The target was a DUF1858 domain-containing protein from Lactobacillales, and the binder was a nanobody. The chosen site posed a mixed chemical problem. Its helices presented nonpolar side chains, among them target Pro33, Leu39, Val43, Ile55 and Ile56, which favor greasy, well-fitted partners. Beside them lay polar Thr47 and Gln51 and the positive charge of Arg45, which call for hydrogen bonds and negative charge. A good binder had to satisfy both kinds of surface at once.

Target sequence: MLDNRINIDQPVYKMIQDHPEILDVLVELGFEPLANPTLLQSVGRVTSLRQGAKIINKPLASIIENLEWNGYQIITNQDLTE

Starting nanobody: QVQLQESGGGLVQAGGSLRLSCAASGGTFPINAMAWFRQAPGKAREFAAGINWETGVTDYEDSVKGRFTISRDNAKNTMYLQMNSLKPEDTAVYYCAASRFAYDPSTGQDEFYEYWGKGTQVTVSS

In the starting model, the binder's Phe101 and Phe112 covered target Ile55 and Pro33, Asn52 hydrogen-bonded at Val46 and Thr47, and Asp59 and Glu61 formed salt bridges with Arg45. Structures and verdicts alike, including whether a mutation helped, hurt or left binding unchanged, were computed, not measured. Each mutant was built from the working design, the best one so far.

The first mutant carried Thr58→Lys, in CDR2. It scored about level with its parent, so the working design stood. Thr58 only grazed target Val46, and so did Lys58. A side chain at the margin probably has little influence, even when it gains a charge.

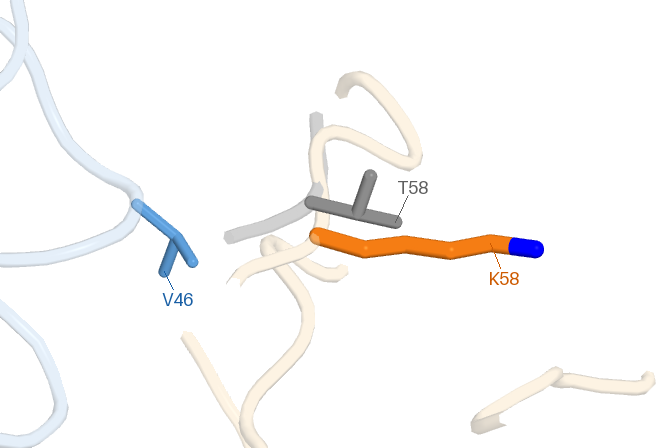
Thr58→Lys near target Val46, with the old side chain in gray, the new one in orange and target residues in blue. These views use one predicted model apiece and draw its polar contacts as dashes; the description keeps to bonds found in a majority of the models.

Next, two CDR2 mutations came together, Gly50→Trp and Val57→Ala. Predicted affinity was far lower, and the pair was dropped. Both original residues lay lightly against target Val46, while the double mutant gave no reliable model of the bound state. Tryptophan's bulk in place of glycine may have been the trouble, but the pair cannot show which mutation did the harm.

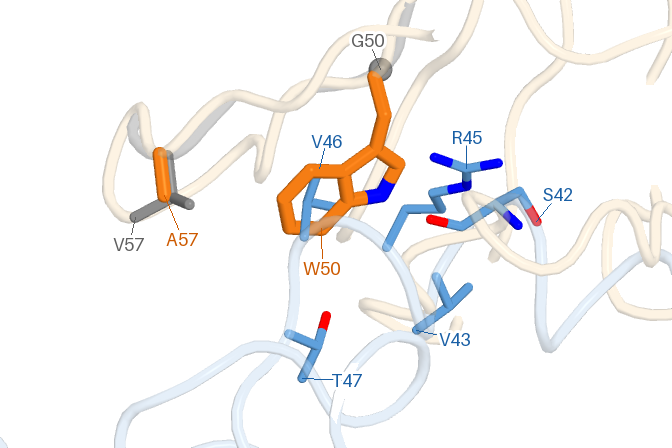
Gly50→Trp and Val57→Ala, laid onto the earlier design's pose, near target Ser42, Val43, Arg45, Val46 and Thr47.

Val57→Ile then tested a slightly larger nonpolar side chain at one of those positions. The computed effect was close to nil, and the working design was kept. Isoleucine made the same slight contact with target Val46 as valine had, so the added bulk apparently found nothing new to cover.

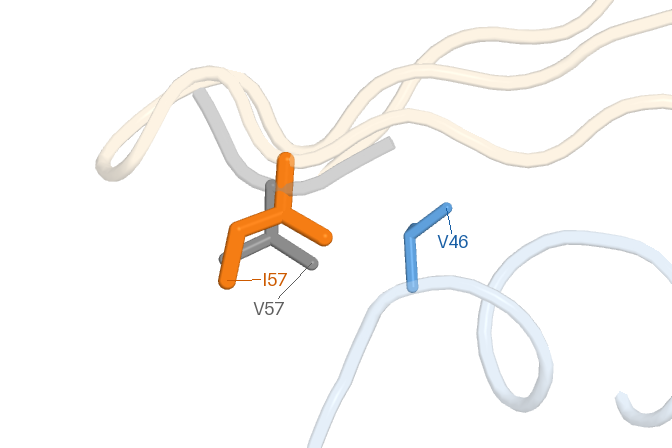
Val57→Ile near target Val46.

In CDR3, Phe112→Trp exchanged one aromatic side chain for a larger one. This mutant ranked higher and became the working design. Phe112 had rested on target Pro33 alone; Trp112 also covered Leu39, Val43 and Ile55. Nearby, Phe101 now reached Ile56, and Glu114 touched Leu39 and hydrogen-bonded to Asn36. The wider aromatic surface plausibly suited this nonpolar patch better.

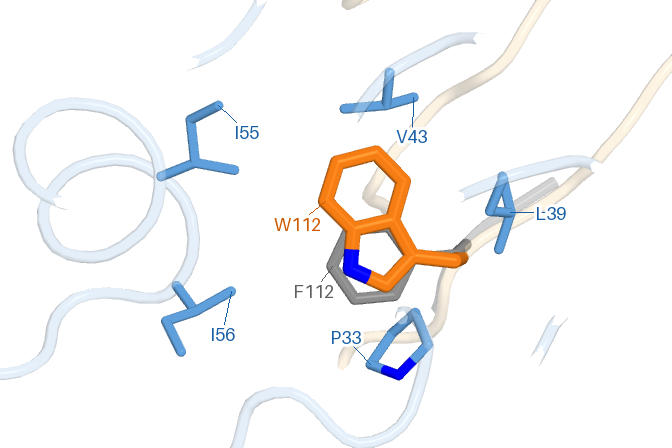
Phe112→Trp near target Pro33, Leu39, Val43, Ile55 and Ile56.

The same exchange was then made at a neighboring aromatic position, as Phe101→Trp. Here computed binding barely moved, and the mutation was not carried forward. Phe101 already lay against target Ile55 and Ile56. Trp101 kept both contacts and added a side-chain hydrogen bond to the backbone of Ile55, yet that extra bond brought no predicted gain.

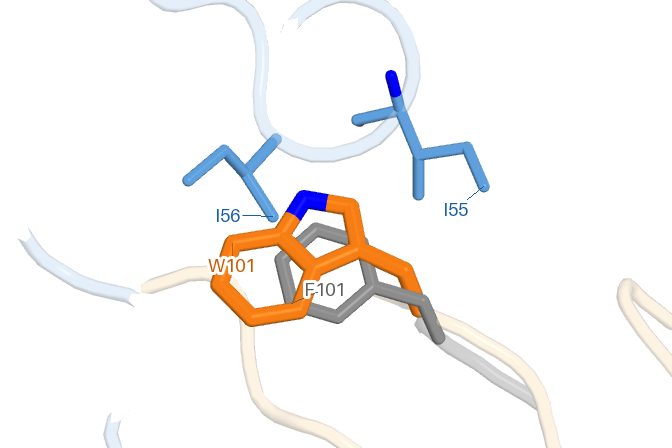
Phe101→Trp near target Ile55 and Ile56.

Asn52→Asp in CDR2 was paired with Trp112→Arg in CDR3. The mutant fell far below the working design and was set aside. Asn52 had been hydrogen-bonding to the backbone of target Val46 and to Thr47 and Gln51, while Trp112 covered the nonpolar patch. No dependable bound model emerged for the pair. Placing a charged arginine against greasy residues is a likely cost, but the share owed to each mutation is unknown.

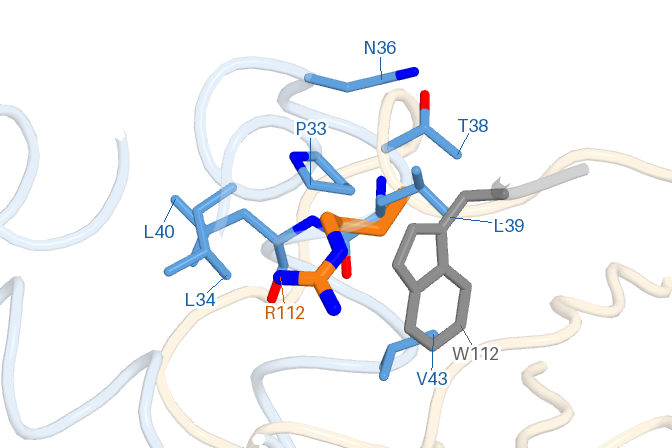
Trp112→Arg, laid onto the earlier design's pose, near target Pro33, Leu34, Asn36, Thr38, Leu39, Leu40 and Val43.

Two CDR3 positions next became nonpolar together, through Ser99→Ile and Glu114→Ile. The predicted effect was positive, and the double mutant became the working design. Ser99 gave up a hydrogen bond to target Ser42, but Ile99 packed against Leu39, Ser42 and Val43. Glu114 gave up its bond to Asn36, while Ile114 still covered Thr38 and Leu39. Elsewhere, the backbone of Tyr60 gained a hydrogen bond to Arg45. Greater nonpolar cover probably outweighed the lost polar bonds, though the two mutations were never separated.

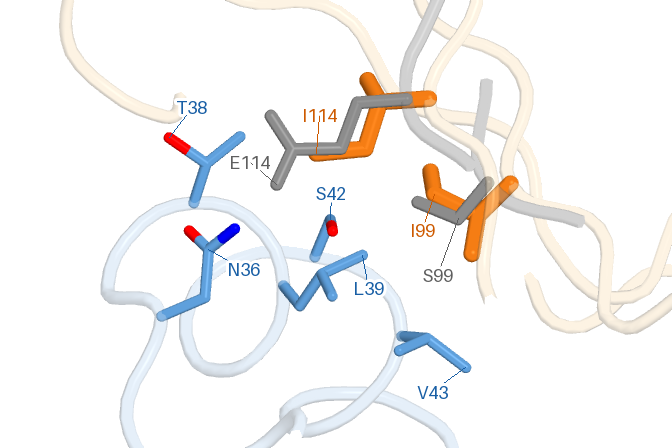
Ser99→Ile and Glu114→Ile near target Asn36, Thr38, Leu39, Ser42 and Val43.

Thr58→Asp returned to the edge of CDR2 with the opposite charge to lysine. It too finished about even, leaving the working design in place. Asp58 brushed target Val46 much as Thr58 had, and although Val57 lost its contact with Val46, the prediction hardly changed. Neither sign of charge mattered much at this marginal position.

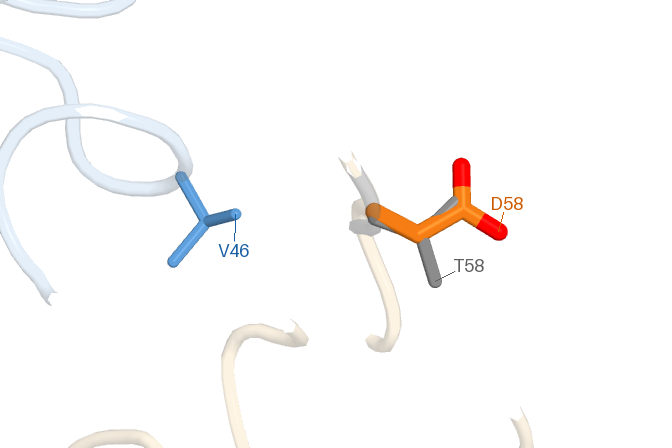
Thr58→Asp near target Val46.

Asn52→Leu exchanged a polar side chain for a nonpolar one of similar size. Predicted affinity was much lower, and the working design remained. Leu52 still packed on target Val46 and also met Gln51, but the hydrogen bonds to the Val46 backbone and to Thr47 were gone. Losing them is the likeliest reason, since leucine's side chain cannot form such bonds. Ala33 also lost Val43.

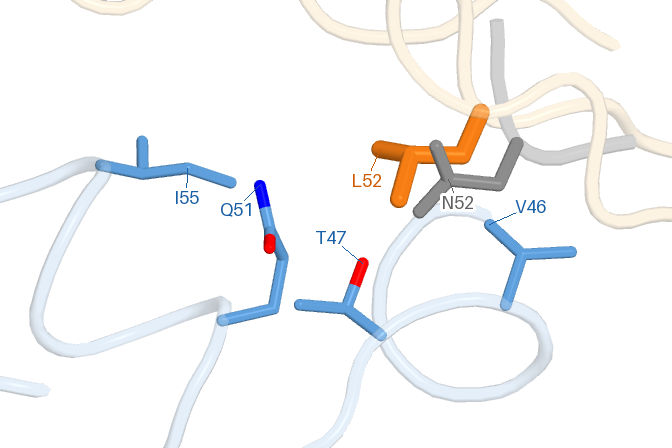
Asn52→Leu near target Val46, Thr47, Gln51 and Ile55.

Asp104→Asn removed a negative charge from CDR3. The mutant scored neither clearly above nor clearly below its parent, and nothing was carried forward. Neither side chain held a lasting contact with the target, which fits the flat result.

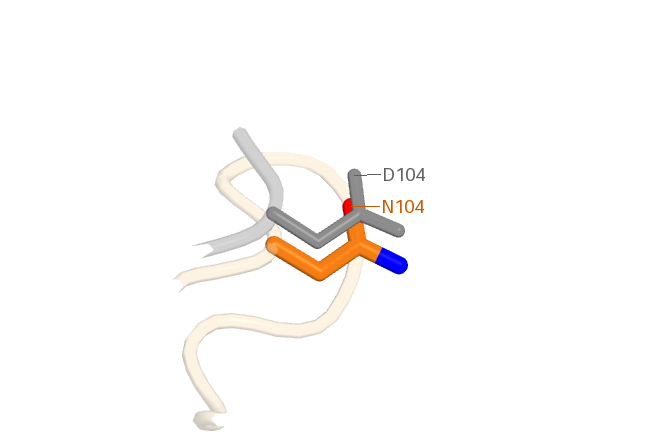
Asp104→Asn, with no target residue close enough to be drawn.

Ala102→Phe, also in CDR3, put a large aromatic side chain where a small one had been. Once more the ranking was essentially unchanged, and the working design stayed. Phe102 touched the target no more steadily than Ala102 had; nonpolar bulk can help an interface only where it meets a partner.

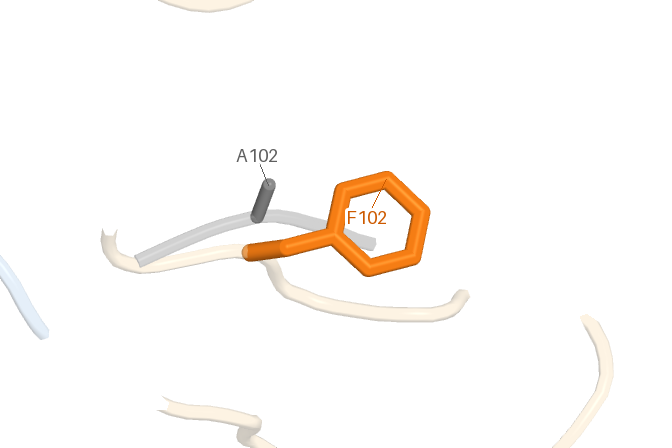
Ala102→Phe, with no target residue close enough to be drawn.

Gly50→Glu and Glu54→Tyr were combined in CDR2. Computed binding went sharply down, and the pair was rejected. Gly50 had lain lightly against target Val46 and Glu54 beside Lys54; the mutant had no trustworthy bound model. As with tryptophan earlier, a larger side chain replaced Gly50, which may have crowded the site, but Glu54→Tyr could share the blame.

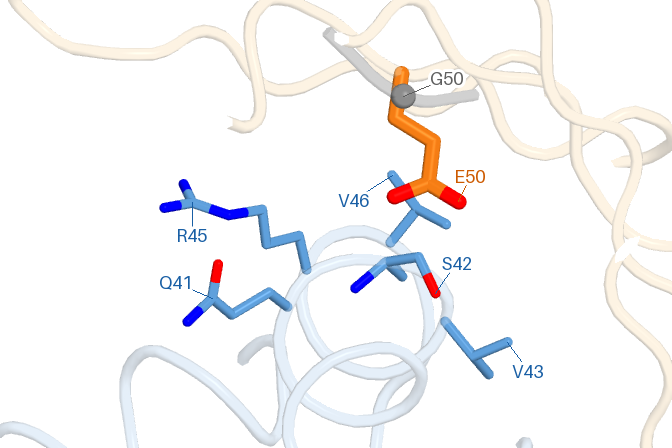
Gly50→Glu near target Gln41, Ser42, Val43, Arg45 and Val46.

Phe101→Trp came back alongside Ile114→Asp. This mutant ranked lower, so the working design was retained. Trp101 kept target Ile55 and Ile56 and added Phe31 and Pro33, whereas Asp114 lost Thr38 and hardly met Leu39. Trp112 also let go of Ile55. Because Phe101→Trp alone had been neutral in an earlier background, the charged aspartate on a nonpolar surface is the likelier cause.

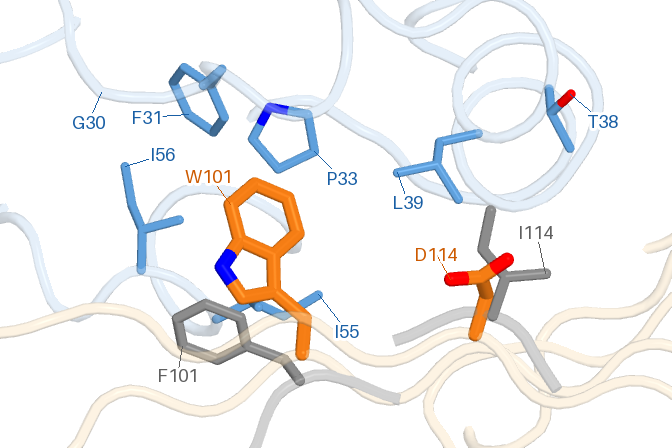
Phe101→Trp and Ile114→Asp near target Gly30, Phe31, Pro33, Thr38, Leu39, Ile55 and Ile56.

Phe101→Trp was next joined by Asp110→Asn. The outcome was about level, and the working design did not change. The contacts, however, shifted widely: Trp101 spread over more nonpolar residues, including target Leu34 and Leu39, and Asn110 hydrogen-bonded to Glu32 and to the backbone of Gly30. Trp112 meanwhile lost Val43 and Ile55. Gains and losses may have offset each other.

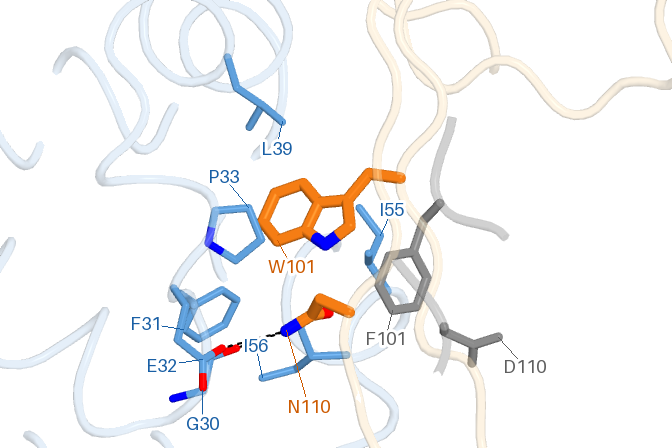
Phe101→Trp and Asp110→Asn near target Gly30, Phe31, Glu32, Pro33, Leu39, Ile55 and Ile56.

Thr55→Tyr in CDR2 and Ile99→Tyr in CDR3 introduced two tyrosines. The predicted effect was strongly negative, and both were discarded. Tyr55 packed on target Gln51, and Tyr99 kept all of Ile99's contacts while adding a hydrogen bond to Ser42. Yet Ala33 lost Val43, Phe37 lost Thr38 and Phe47 lost Gln41. Those losses alone do not clearly account for so large a drop, nor can it be assigned to either tyrosine.

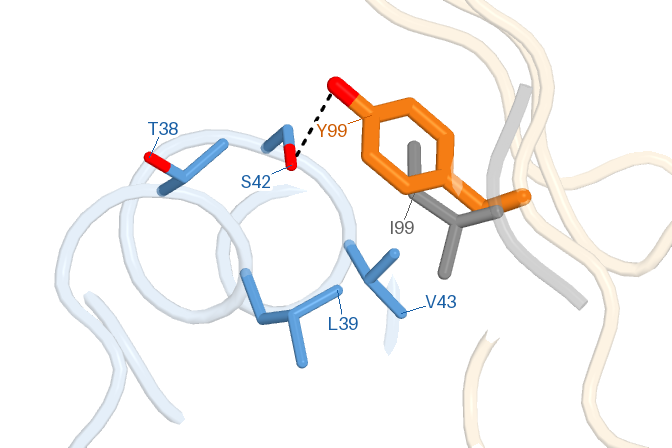
Ile99→Tyr near target Thr38, Leu39, Ser42 and Val43.

Trp53→Met in CDR2 accompanied another Phe101→Trp. The pair came out roughly equal to the working design, which was kept. Position 53 had no steady target contact with either side chain. Trp101 again held Ile55 and Ile56 and hydrogen-bonded to the Ile55 backbone, again without a predicted benefit.

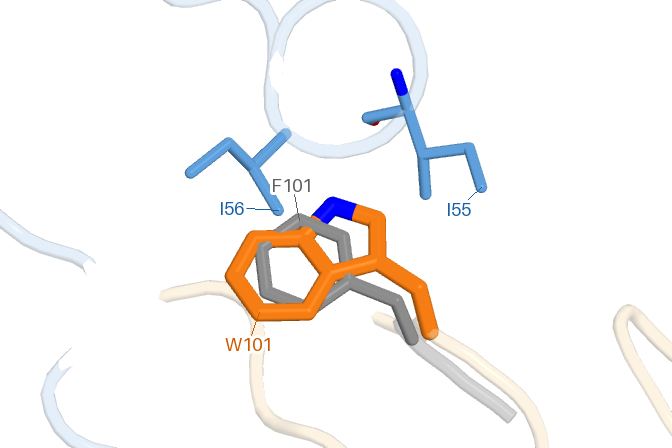
Phe101→Trp near target Ile55 and Ile56.

Ala102→Phe and Asp104→Asn, each seen singly before, were put together. Together they were as neutral as they had been apart, and the working design held its place. Neither position steadily touched the target before or after, so no hidden cooperation appeared.

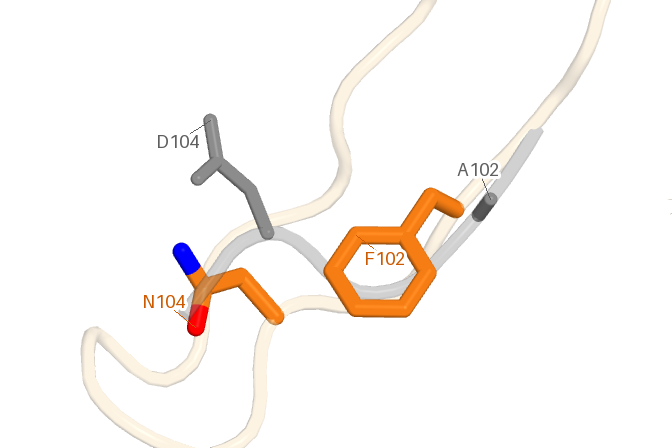
Ala102→Phe and Asp104→Asn, with no target residue close enough to be drawn.

Asn52→Ile was coupled with Ile114→Pro. The mutant ranked far lower and was not adopted. Asn52 had supplied the hydrogen bonds to target Val46 and Thr47, and Ile114 the packing on Thr38 and Leu39; no reliable bound model remained. Isoleucine, like leucine, cannot replace asparagine's side-chain hydrogen bonds, but proline's contribution remains unresolved.

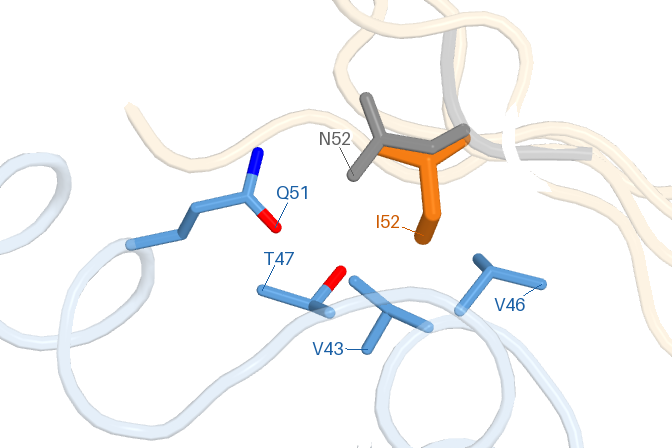
Asn52→Ile, laid onto the earlier design's pose, near target Val43, Val46, Thr47 and Gln51.

Asp59→Ser removed a negative charge from CDR2. Predicted affinity was lower, and the working design stood. Asp59 had formed a salt bridge with target Arg45; Ser59 still touched Arg45 but carried no charge to pair with it. Glu61's salt bridge and Tyr60's backbone hydrogen bond to Arg45 vanished as well. Weaker charge pairing is the simplest explanation.

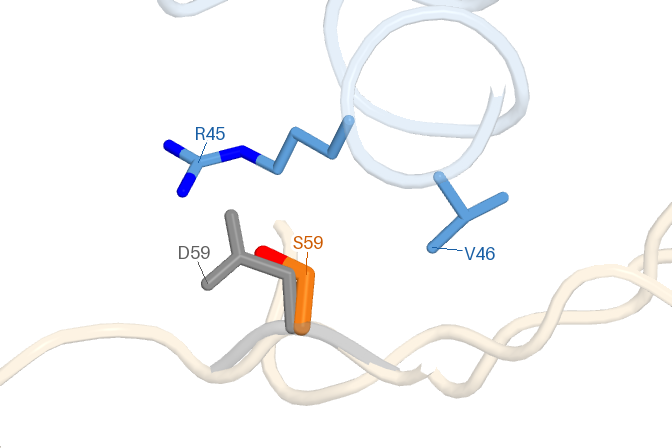
Asp59→Ser near target Arg45 and Val46.

The overall best was therefore the working design carrying Phe112→Trp, Ser99→Ile and Glu114→Ile. It ranked far above the starting nanobody, though its modelled interface earned only moderate confidence.

Final nanobody: QVQLQESGGGLVQAGGSLRLSCAASGGTFPINAMAWFRQAPGKAREFAAGINWETGVTDYEDSVKGRFTISRDNAKNTMYLQMNSLKPEDTAVYYCAAIRFAYDPSTGQDEWYIYWGKGTQVTVSS

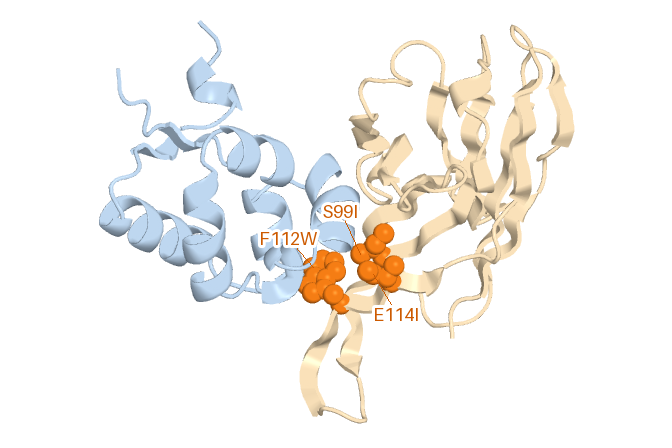
The whole final complex, with the target in pale blue, the binder in pale orange and the side chains changed from the start as orange spheres.

For this target, the predictions favored a nonpolar CDR3 beside a polar, negatively charged CDR2. Position 112 did best with a broad aromatic side chain over target Pro33, Leu39, Val43 and Ile55. Isoleucines at 99 and 114 suited the surface around Leu39, although their benefit was seen only jointly. At 101, phenylalanine and tryptophan served about equally well on Ile55 and Ile56. Asn52 was best kept: leucine alone cost much predicted affinity, and aspartate and isoleucine appeared only in poor pairs. Asp59 was worth keeping opposite Arg45, where Glu61 also contributed a negative charge.

The predictions advised against charge at 112 or 114, and against replacing Gly50 with something larger, though each of those warnings rests on paired mutations. Positions 58, 102 and 104 tolerated change without reward. The broader lesson is to match side chains to what they actually face, and to spend mutations where the binder meets the target.